Scientist: The target is a metal-binding protein from Methanomicrobiales: MHKEELISLHTMLTNVREYLQEQNPDADFTEYDALEITPSQTHRSKIEHKYAIFVLGNAIAKAMREVDNPSAARMADRMHELAERTLKEIEMEG

The starting antibody Fv, numbered sequentially along each chain, is: VH: QITLKESGPTLVKPTQTLTLTCTFSGFSIDTSGASVSWIRQPPGKALEWLASIFQYLPNKYNPSLKSRLTVTKDTSKNQVVLTMTNMDPVDTATYYCARYASRGFAYWGQGTLVTVSS VL: DIQMTQSPSSLSTSVGDRVTITCRASQDINKDLAWYQQKPGKAPKLLIYDASKLQSGVASRFSGSGSGTDFTFTISSLQPEDVATYFCQQYYSYPYTFGQGTKLEIK

Computed backbone of the complex, before any changes:
């Protein structure tokens, strides 16, 4: 996936996050916010954006799971797994 | 409730090494995916970001000071430690630890003034 | 490093007045800008993030706008408790950098 496509996906997920927080202000996105990685930071590496996407995707899926959605539970697990693999790649580069 | 507090010496002589500790509560850097940052403010001057430490990501340092800075964490004590070598009178400042949230530094310690003089 | 330049450096105005402070970045920072309030002897308080979004618990008279290099912070109706120094901060790239501040006084 090209960097521009990753940044577009990252942006889309922040829009989903904003929608979900309007519906449930208590939804927890603190783990994502603590990364200090945003889609507007276009100078950040592809791998950093990819890691942020998976952390944010996990948080989105958890927020959707509160409405008893089995697909959201599977998505949360998948996003967590992808975040862990991406973090290992970041550690190898750092 | 999230709180942070800086501790360490308030007076340091030129060339000495400064060691400051940030003790925090209401979150854990290992279990909540948090970051902690060090920021200083010389009297009457702008704030200067020094470093950030994360659960898993590599530490980030201000490039102008990177050779003098080290940040470490002790997650069992909810502490982050800043070490700054070769202190100079121009390093006199209030030193803060802070937590990044909501795309900004939303939580700050009270700060500790460190004076560097003979 | 990205330089953040604020204008004015100080401002004296009356309760109820509209206050406008500007911040210019030396390069395009998108909307990665925060505004802080700092009172003497106190740590900064985050007011605005992402150039225009109000931090939780912050009064609605505070607002921000802009993108790219030019940003504006506004207090719609100055209150006595708003006497402080205000400054911007970019978080587009490391090192994060702060404006020099605008000291706001009444009268």
């Amino acid at each position: 996936m090209h960097k521009e496509e990753l940044i577009s996906l990252h942006t889309m997920l922040t829009n989903v996050r904003e929608y979900l927080q309007e519906q449930n202000p208590d939804a927890d996105f603190t783990e994502y916010d603590a990364l200090e990685i945003t889609p507007s930071q276009t100078h950040r590496s592809k791998i950093e954006h990819k890691y942020a996407i998976f952390v944010l995707g996990n948080a989105i899926a958890k927020a959707m799971r509160e409405v008893d959605n089995p697909s959201a539970a599977r998505m949360a697990d998948r996003m967590h797994e992808l975040a862990e693999r991406t973090l290992k790649e970041i550690e190898m580069e750092g | 409730q999230i709180t942070l507090k800086e501790s360490g010496p308030t007076l340091v002589k030129p060339t000495q090494t400064l060691t400051l500790t940030c003790t925090f509560s209401g979150f854990s850097i290992d279990t909540s995916g948090a970051s902690v940052s060090w920021i200083r403010q010389p009297p009457g001057k702008a704030l200067e970001w020094l470093a950030s430490i994360f659960q898993y990501l590599p530490n980030k340092y201000n490039p102008s000071l990177k050779s003098r800075l080290t940040v470490t964490k002790d997650t069992s004590k909810n502490q982050v430690v800043l070490t700054m070598t070769n202190m100079d009178p121009v390093d006199t400042a209030t030193y803060y630890c802070a937590r990044y949230a909501s795309r900004g530094f939303a939580y700050w310690g009270q700060g500790t003034l460190v004076t560097v003089s003979s | 490093d990205i330089q953040m330049t604020q204008s004015p450096s100080s401002l004296s105005t009356s309760v109820g007045d509209r206050v406008t402070i500007t911040c210019r970045a030396s390069q395009d920072i998108n909307k990665d800008l925060a505004w802080y309030q700092q009172k003497p002897g106190k740590a900064p308080k985050l007011l605005i993030y992402d150039a225009s979004k109000l931090q939780s618990g912050v009064a609605s008279r505070f607002s921000g706008s802009g993108s790219g290099t030019d940003f504006t912070f506004t207090i719609s109706s100055l209150q006595p408790e708003d006497v402080a120094t205000y400054f911007c901060q970019q978080y587009y790239s490391y090192p994060y950098t702060f404006g020099q501040g605008t000291k706001l006084e009444i009268k």

Colleague: All structures and binding outcomes here are computed, not measured.

Scientist: How would a mutant with heavy-chain tyrosine 56 to tryptophan fare against the parent sequence, our best so far?

Colleague: Likely far worse, so it is set aside. In CDR-H2, Tyr56 rests against target Leu87. The mutant cannot be placed reliably, perhaps because the larger ring does not fit.

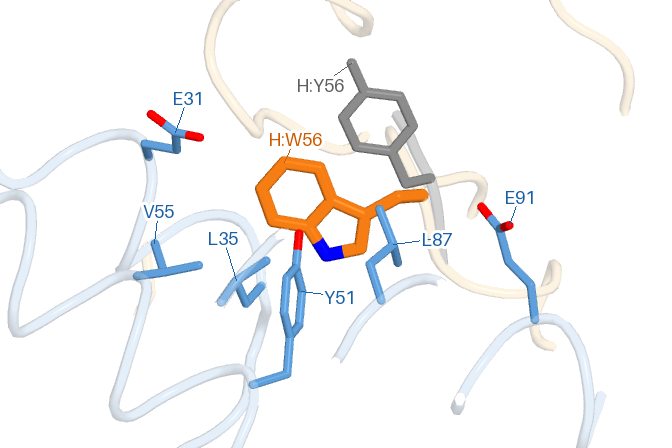
Heavy-chain tyrosine 56 (gray) to tryptophan (orange), overlaid on the parent pose near target Leu35, Tyr51 and Leu87 (blue). Only one of the repeated predictions is pictured each time, with dashes for its possible hydrogen bonds; only those that persist from model to model count as bonds in the text.

Scientist: Will heavy-chain tyrosine 100 to leucine let the antibody engage more strongly?

Colleague: No, predicted binding is far weaker. This CDR-H3 ring lies against target Glu36. Leucine yields no dependable complex, suggesting that the flat aromatic surface matters.

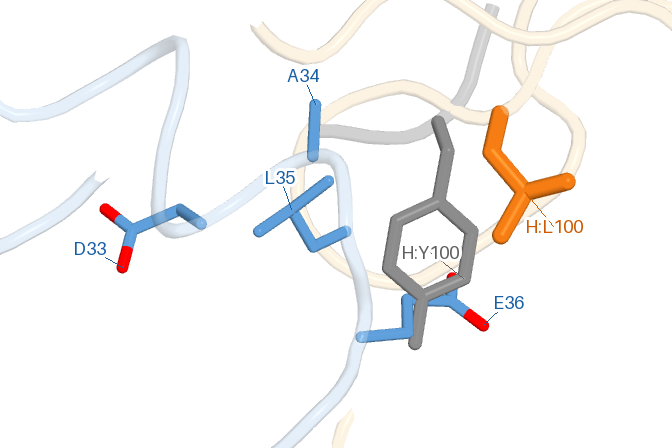
Heavy-chain tyrosine 100 to leucine, beside target Asp33 through Glu36.

Scientist: How would binding shift with heavy-chain lysine 60 to arginine?

Colleague: It would probably not shift, so lysine stays. Either CDR-H2 side chain forms a salt bridge with target Glu48. Arginine also approaches the positive target Arg44, which may offset any benefit.

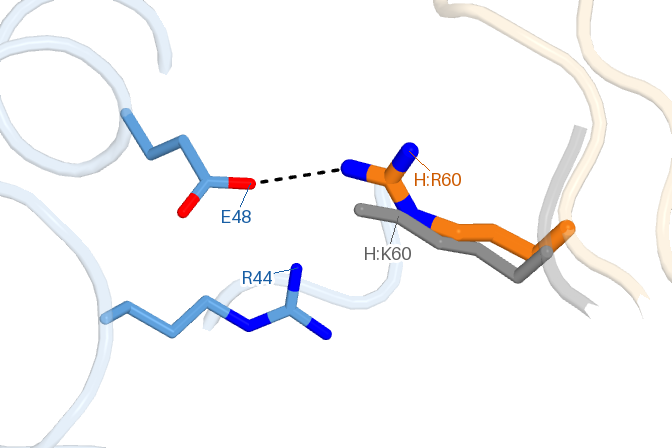
Heavy-chain lysine 60 to arginine, with target Arg44 and Glu48.

Scientist: Weaker or stronger with heavy-chain proline 58 to tryptophan?

Colleague: Far weaker, by prediction. Pro58 only grazes target Ile90, and the mutant's placement is uncertain. That contact explains little, though proline may shape CDR-H2, or tryptophan may crowd it.

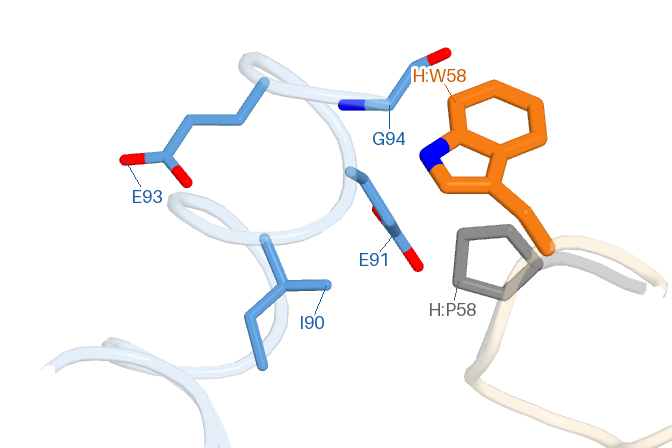
Heavy-chain proline 58 to tryptophan, overlaid on the parent pose near target Ile90 and Glu91.

Scientist: Would heavy-chain phenylalanine 54 to glutamine bind any differently?

Colleague: Yes, it is predicted to bind more strongly, and becomes the parent sequence. In CDR-H2, Phe54 touches target Leu35 and Glu36, while glutamine keeps only Leu35. Heavy-chain Ser35 now leans on Glu36 but loses its hydrogen bond to the target Ala34 backbone. A polar amide may suit this charged neighborhood better than a hydrophobic ring.

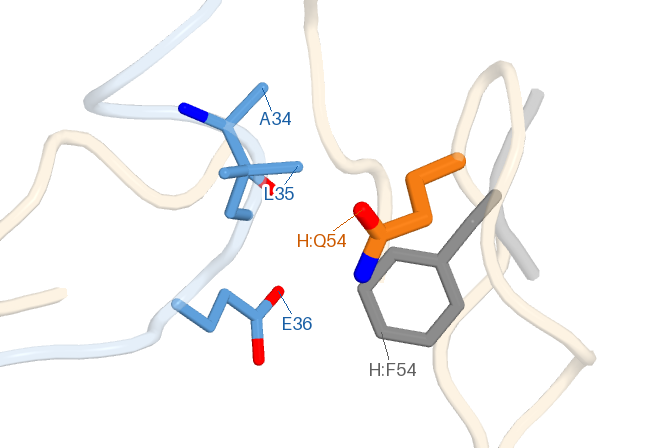
Heavy-chain phenylalanine 54 to glutamine, with target Ala34, Leu35 and Glu36.

Scientist: Explain what heavy-chain serine 32 to glutamine does.

Colleague: It leaves predicted binding about unchanged, so serine stays. This CDR-H1 position trades a backbone hydrogen bond with target Thr30 for one with Glu31, while resting against Thr30. Hydrogen bonds appear elsewhere, but light-chain Asp50 nears the similarly charged target Glu18, and heavy-chain Ser35 loses its packing. These changes may cancel.

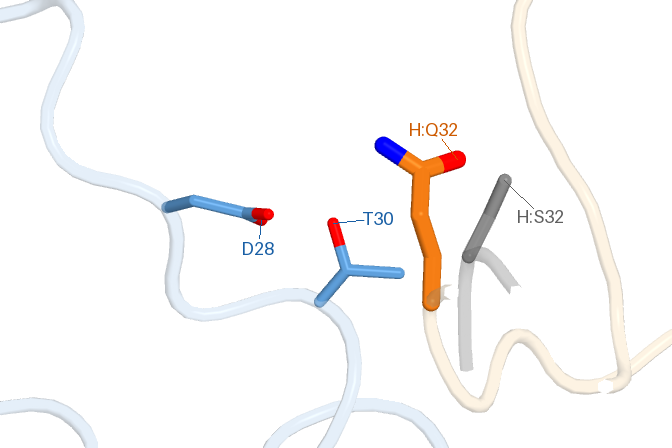
Heavy-chain serine 32 to glutamine, near target Asp28 and Thr30.

Scientist: How would light-chain tyrosine 94 to phenylalanine fare against the parent sequence?

Colleague: Likely far worse. In CDR-L3, Tyr94 donates a hydrogen bond to target Glu36. Phenylalanine lacks only the hydroxyl yet gives no trustworthy pose, which suggests that this bond is an anchor.

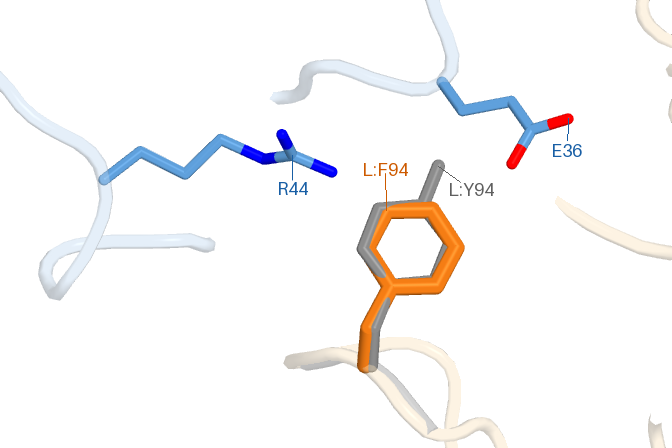
Light-chain tyrosine 94 to phenylalanine, overlaid on the parent pose near target Glu36 and Arg44.

Scientist: Will light-chain tyrosine 94 to leucine make it engage more strongly?

Colleague: No, less strongly in the prediction. Leucine also forfeits the Glu36 bond and finds no lasting contact, while heavy-chain Gln54 loses its packing against target Leu35. The missing hydroxyl fits both replacements, but the contacts do not explain why leucine costs less.

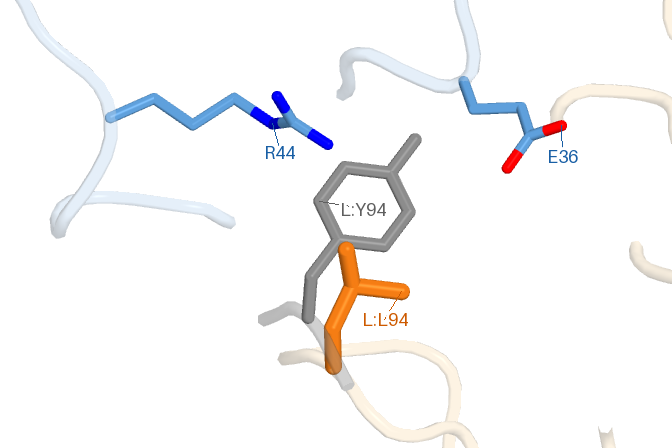
Light-chain tyrosine 94 to leucine, with target Glu36 and Arg44.

Scientist: How would binding shift with heavy-chain arginine 103 to histidine?

Colleague: It would likely weaken. This CDR-H3 arginine sits near the positive target Arg17 but pairs with Glu18. The shorter, mostly neutral histidine merely brushes target Thr38. Losing the salt bridge seems to outweigh relieving the repulsion.

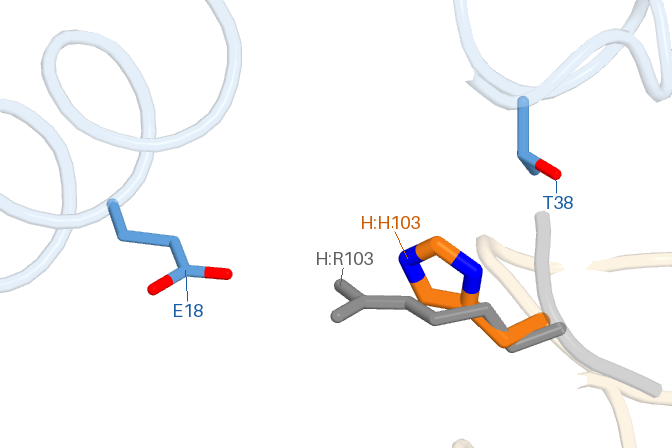
Heavy-chain arginine 103 to histidine, with target Glu18 and Thr38.

Scientist: Weaker or stronger with heavy-chain alanine 34 to phenylalanine?

Colleague: Stronger, as modelled, so the replacement is kept. Both CDR-H1 residues only skim the target's own Ala34, leaving the gain without a direct explanation. Elsewhere, heavy-chain Arg103 is no longer close to target Arg17, which may help, though contacts with target Thr30 and Ser40 are lost.

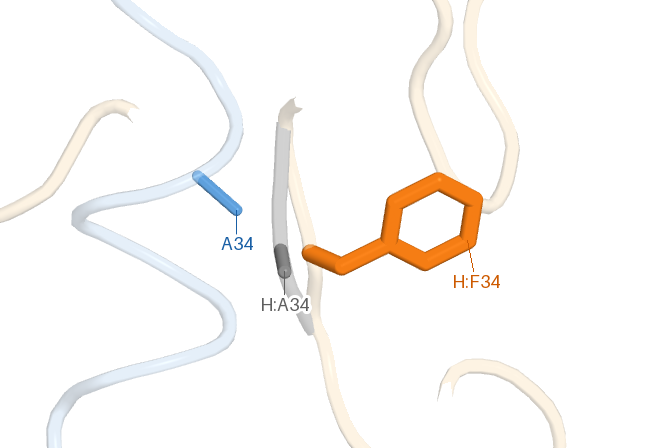
Heavy-chain alanine 34 to phenylalanine, beside target Ala34.

Scientist: Would light-chain tyrosine 92 to serine bind any differently?

Colleague: Yes, it is expected to bind more weakly. In CDR-L3, Tyr92 lies against target Gln41 and His43, and hydrogen-bonds to Thr42 and, through its backbone, His43. Serine scarcely reaches Gln41 and His43, and is probably too small to cover this loop.

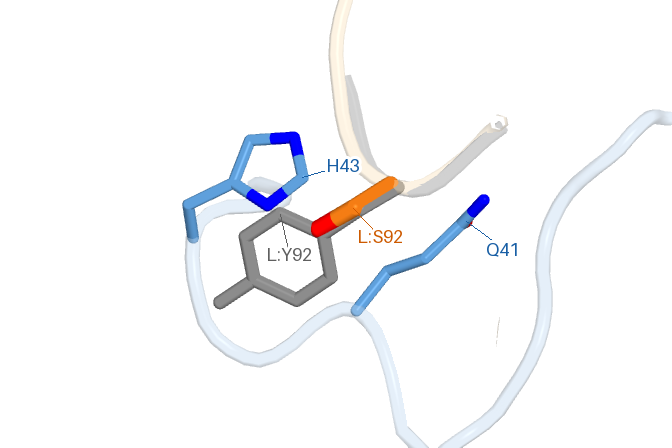
Light-chain tyrosine 92 to serine, with the parent overlaid on the mutant pose near target Gln41 and His43.

Scientist: Explain what heavy-chain leucine 57 to lysine does.

Colleague: It impairs predicted binding. In CDR-H2, Leu57 nestles against target Leu35 and Tyr51. Lysine hydrogen-bonds to the Leu35 backbone but brings positive charge near target Arg44, and heavy-chain Gln54 loses its hold on Leu35. Lost hydrophobic contact and added repulsion are plausible causes.

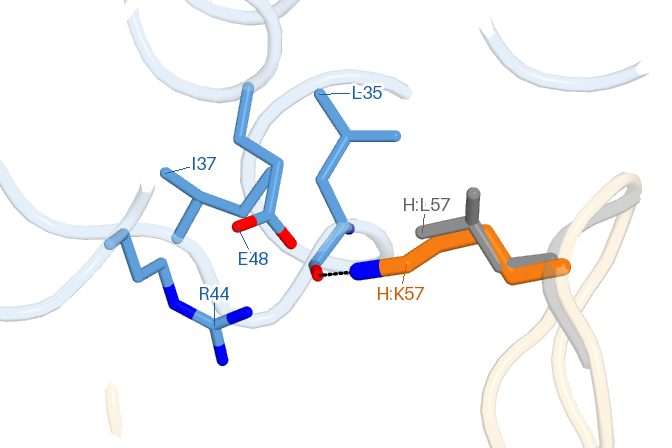
Heavy-chain leucine 57 to lysine, with the parent overlaid on the mutant pose near target Leu35 and Arg44.

Scientist: How would light-chain tyrosine 91 to arginine compare with the parent sequence?

Colleague: Likely better, and it carries forward. This CDR-L3 position keeps its backbone hydrogen bond to target Gln41, while arginine adds packing and a hydrogen bond with Thr38. Its long, flexible side chain and polar tip appear to suit that threonine.

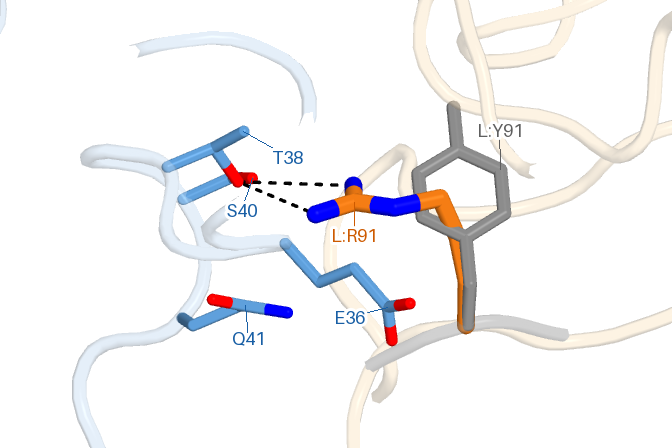
Light-chain tyrosine 91 to arginine, with target Glu36, Thr38, Ser40 and Gln41.

Scientist: Will light-chain tyrosine 92 to glutamate let it engage more strongly?

Colleague: No, computed binding is weaker. Glutamate retains tyrosine's packing against target Gln41 and His43 and hydrogen-bonds to the side chains and backbones of Thr42 and His43. However, light-chain Arg91 loses its packing against target Thr38. The new bonds may not repay removing the ring and partly burying a charge.

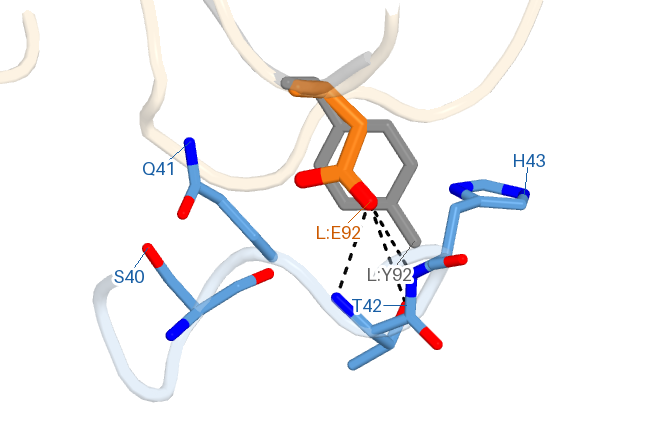
Light-chain tyrosine 92 to glutamate, with the parent overlaid on the mutant pose near target Ser40 through His43.

Scientist: How would binding shift with heavy-chain serine 52 to histidine?

Colleague: It would likely weaken greatly. In CDR-H2, Ser52 hardly reaches target Glu36, whereas histidine presses against it and forms a hydrogen bond. But heavy-chain Ser35 loses its packing there, as do Gln54 and Leu57 at target Leu35. The added bulk seems to unsettle its neighbors.

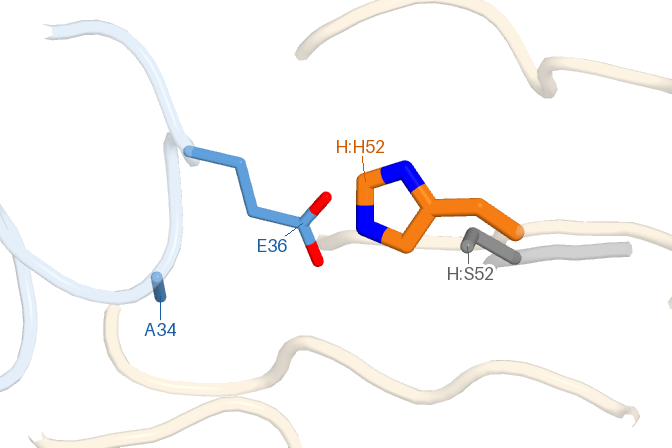
Heavy-chain serine 52 to histidine, with target Ala34 and Glu36.

Scientist: Which design is best overall?

Colleague: The one combining heavy-chain Gln54 and Phe34 with light-chain Arg91, predicted to bind far better than the start: VH: QITLKESGPTLVKPTQTLTLTCTFSGFSIDTSGFSVSWIRQPPGKALEWLASIQQYLPNKYNPSLKSRLTVTKDTSKNQVVLTMTNMDPVDTATYYCARYASRGFAYWGQGTLVTVSS VL: DIQMTQSPSSLSTSVGDRVTITCRASQDINKDLAWYQQKPGKAPKLLIYDASKLQSGVASRFSGSGSGTDFTFTISSLQPEDVATYFCQQRYSYPYTFGQGTKLEIK

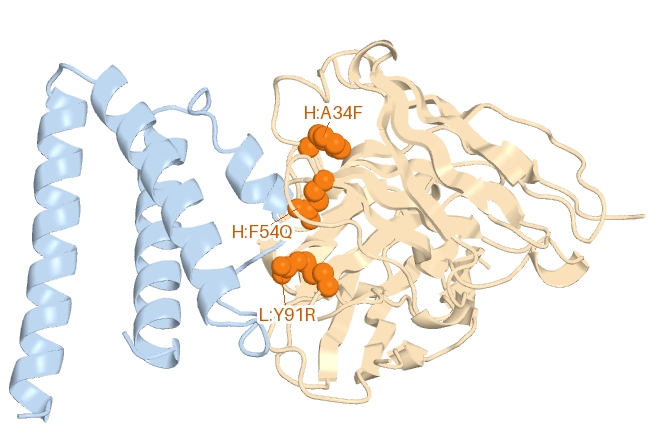
The final complex, with the target pale blue, the antibody pale orange and the replaced side chains as orange spheres.

Scientist: What does this target want from a binder?

Colleague: The predictions favor a grip along target Ala34 through His43, centered on Glu36. That glutamate takes hydrogen bonds from heavy-chain Ser35 and light-chain Tyr94 and Tyr96, with the ring of heavy-chain Tyr100 alongside. Around target Leu35, they favor polar Gln54 and hydrophobic Leu57 in the heavy chain, and Phe34 nearby for unclear reasons. Further along, light-chain Arg91 and heavy-chain Arg103 supply long side chains that reach target Thr38, while aromatic light-chain Tyr92 covers Gln41 through His43.

They disfavor removing the light-chain Tyr94 hydroxyl, giving up the rings of heavy-chain Tyr100 or light-chain Tyr92, and putting positive charge at heavy-chain 57. Larger rings at heavy-chain 52, 56 and 58 also fare poorly, as do new hydrogen bonds that cost the packing around target Leu35.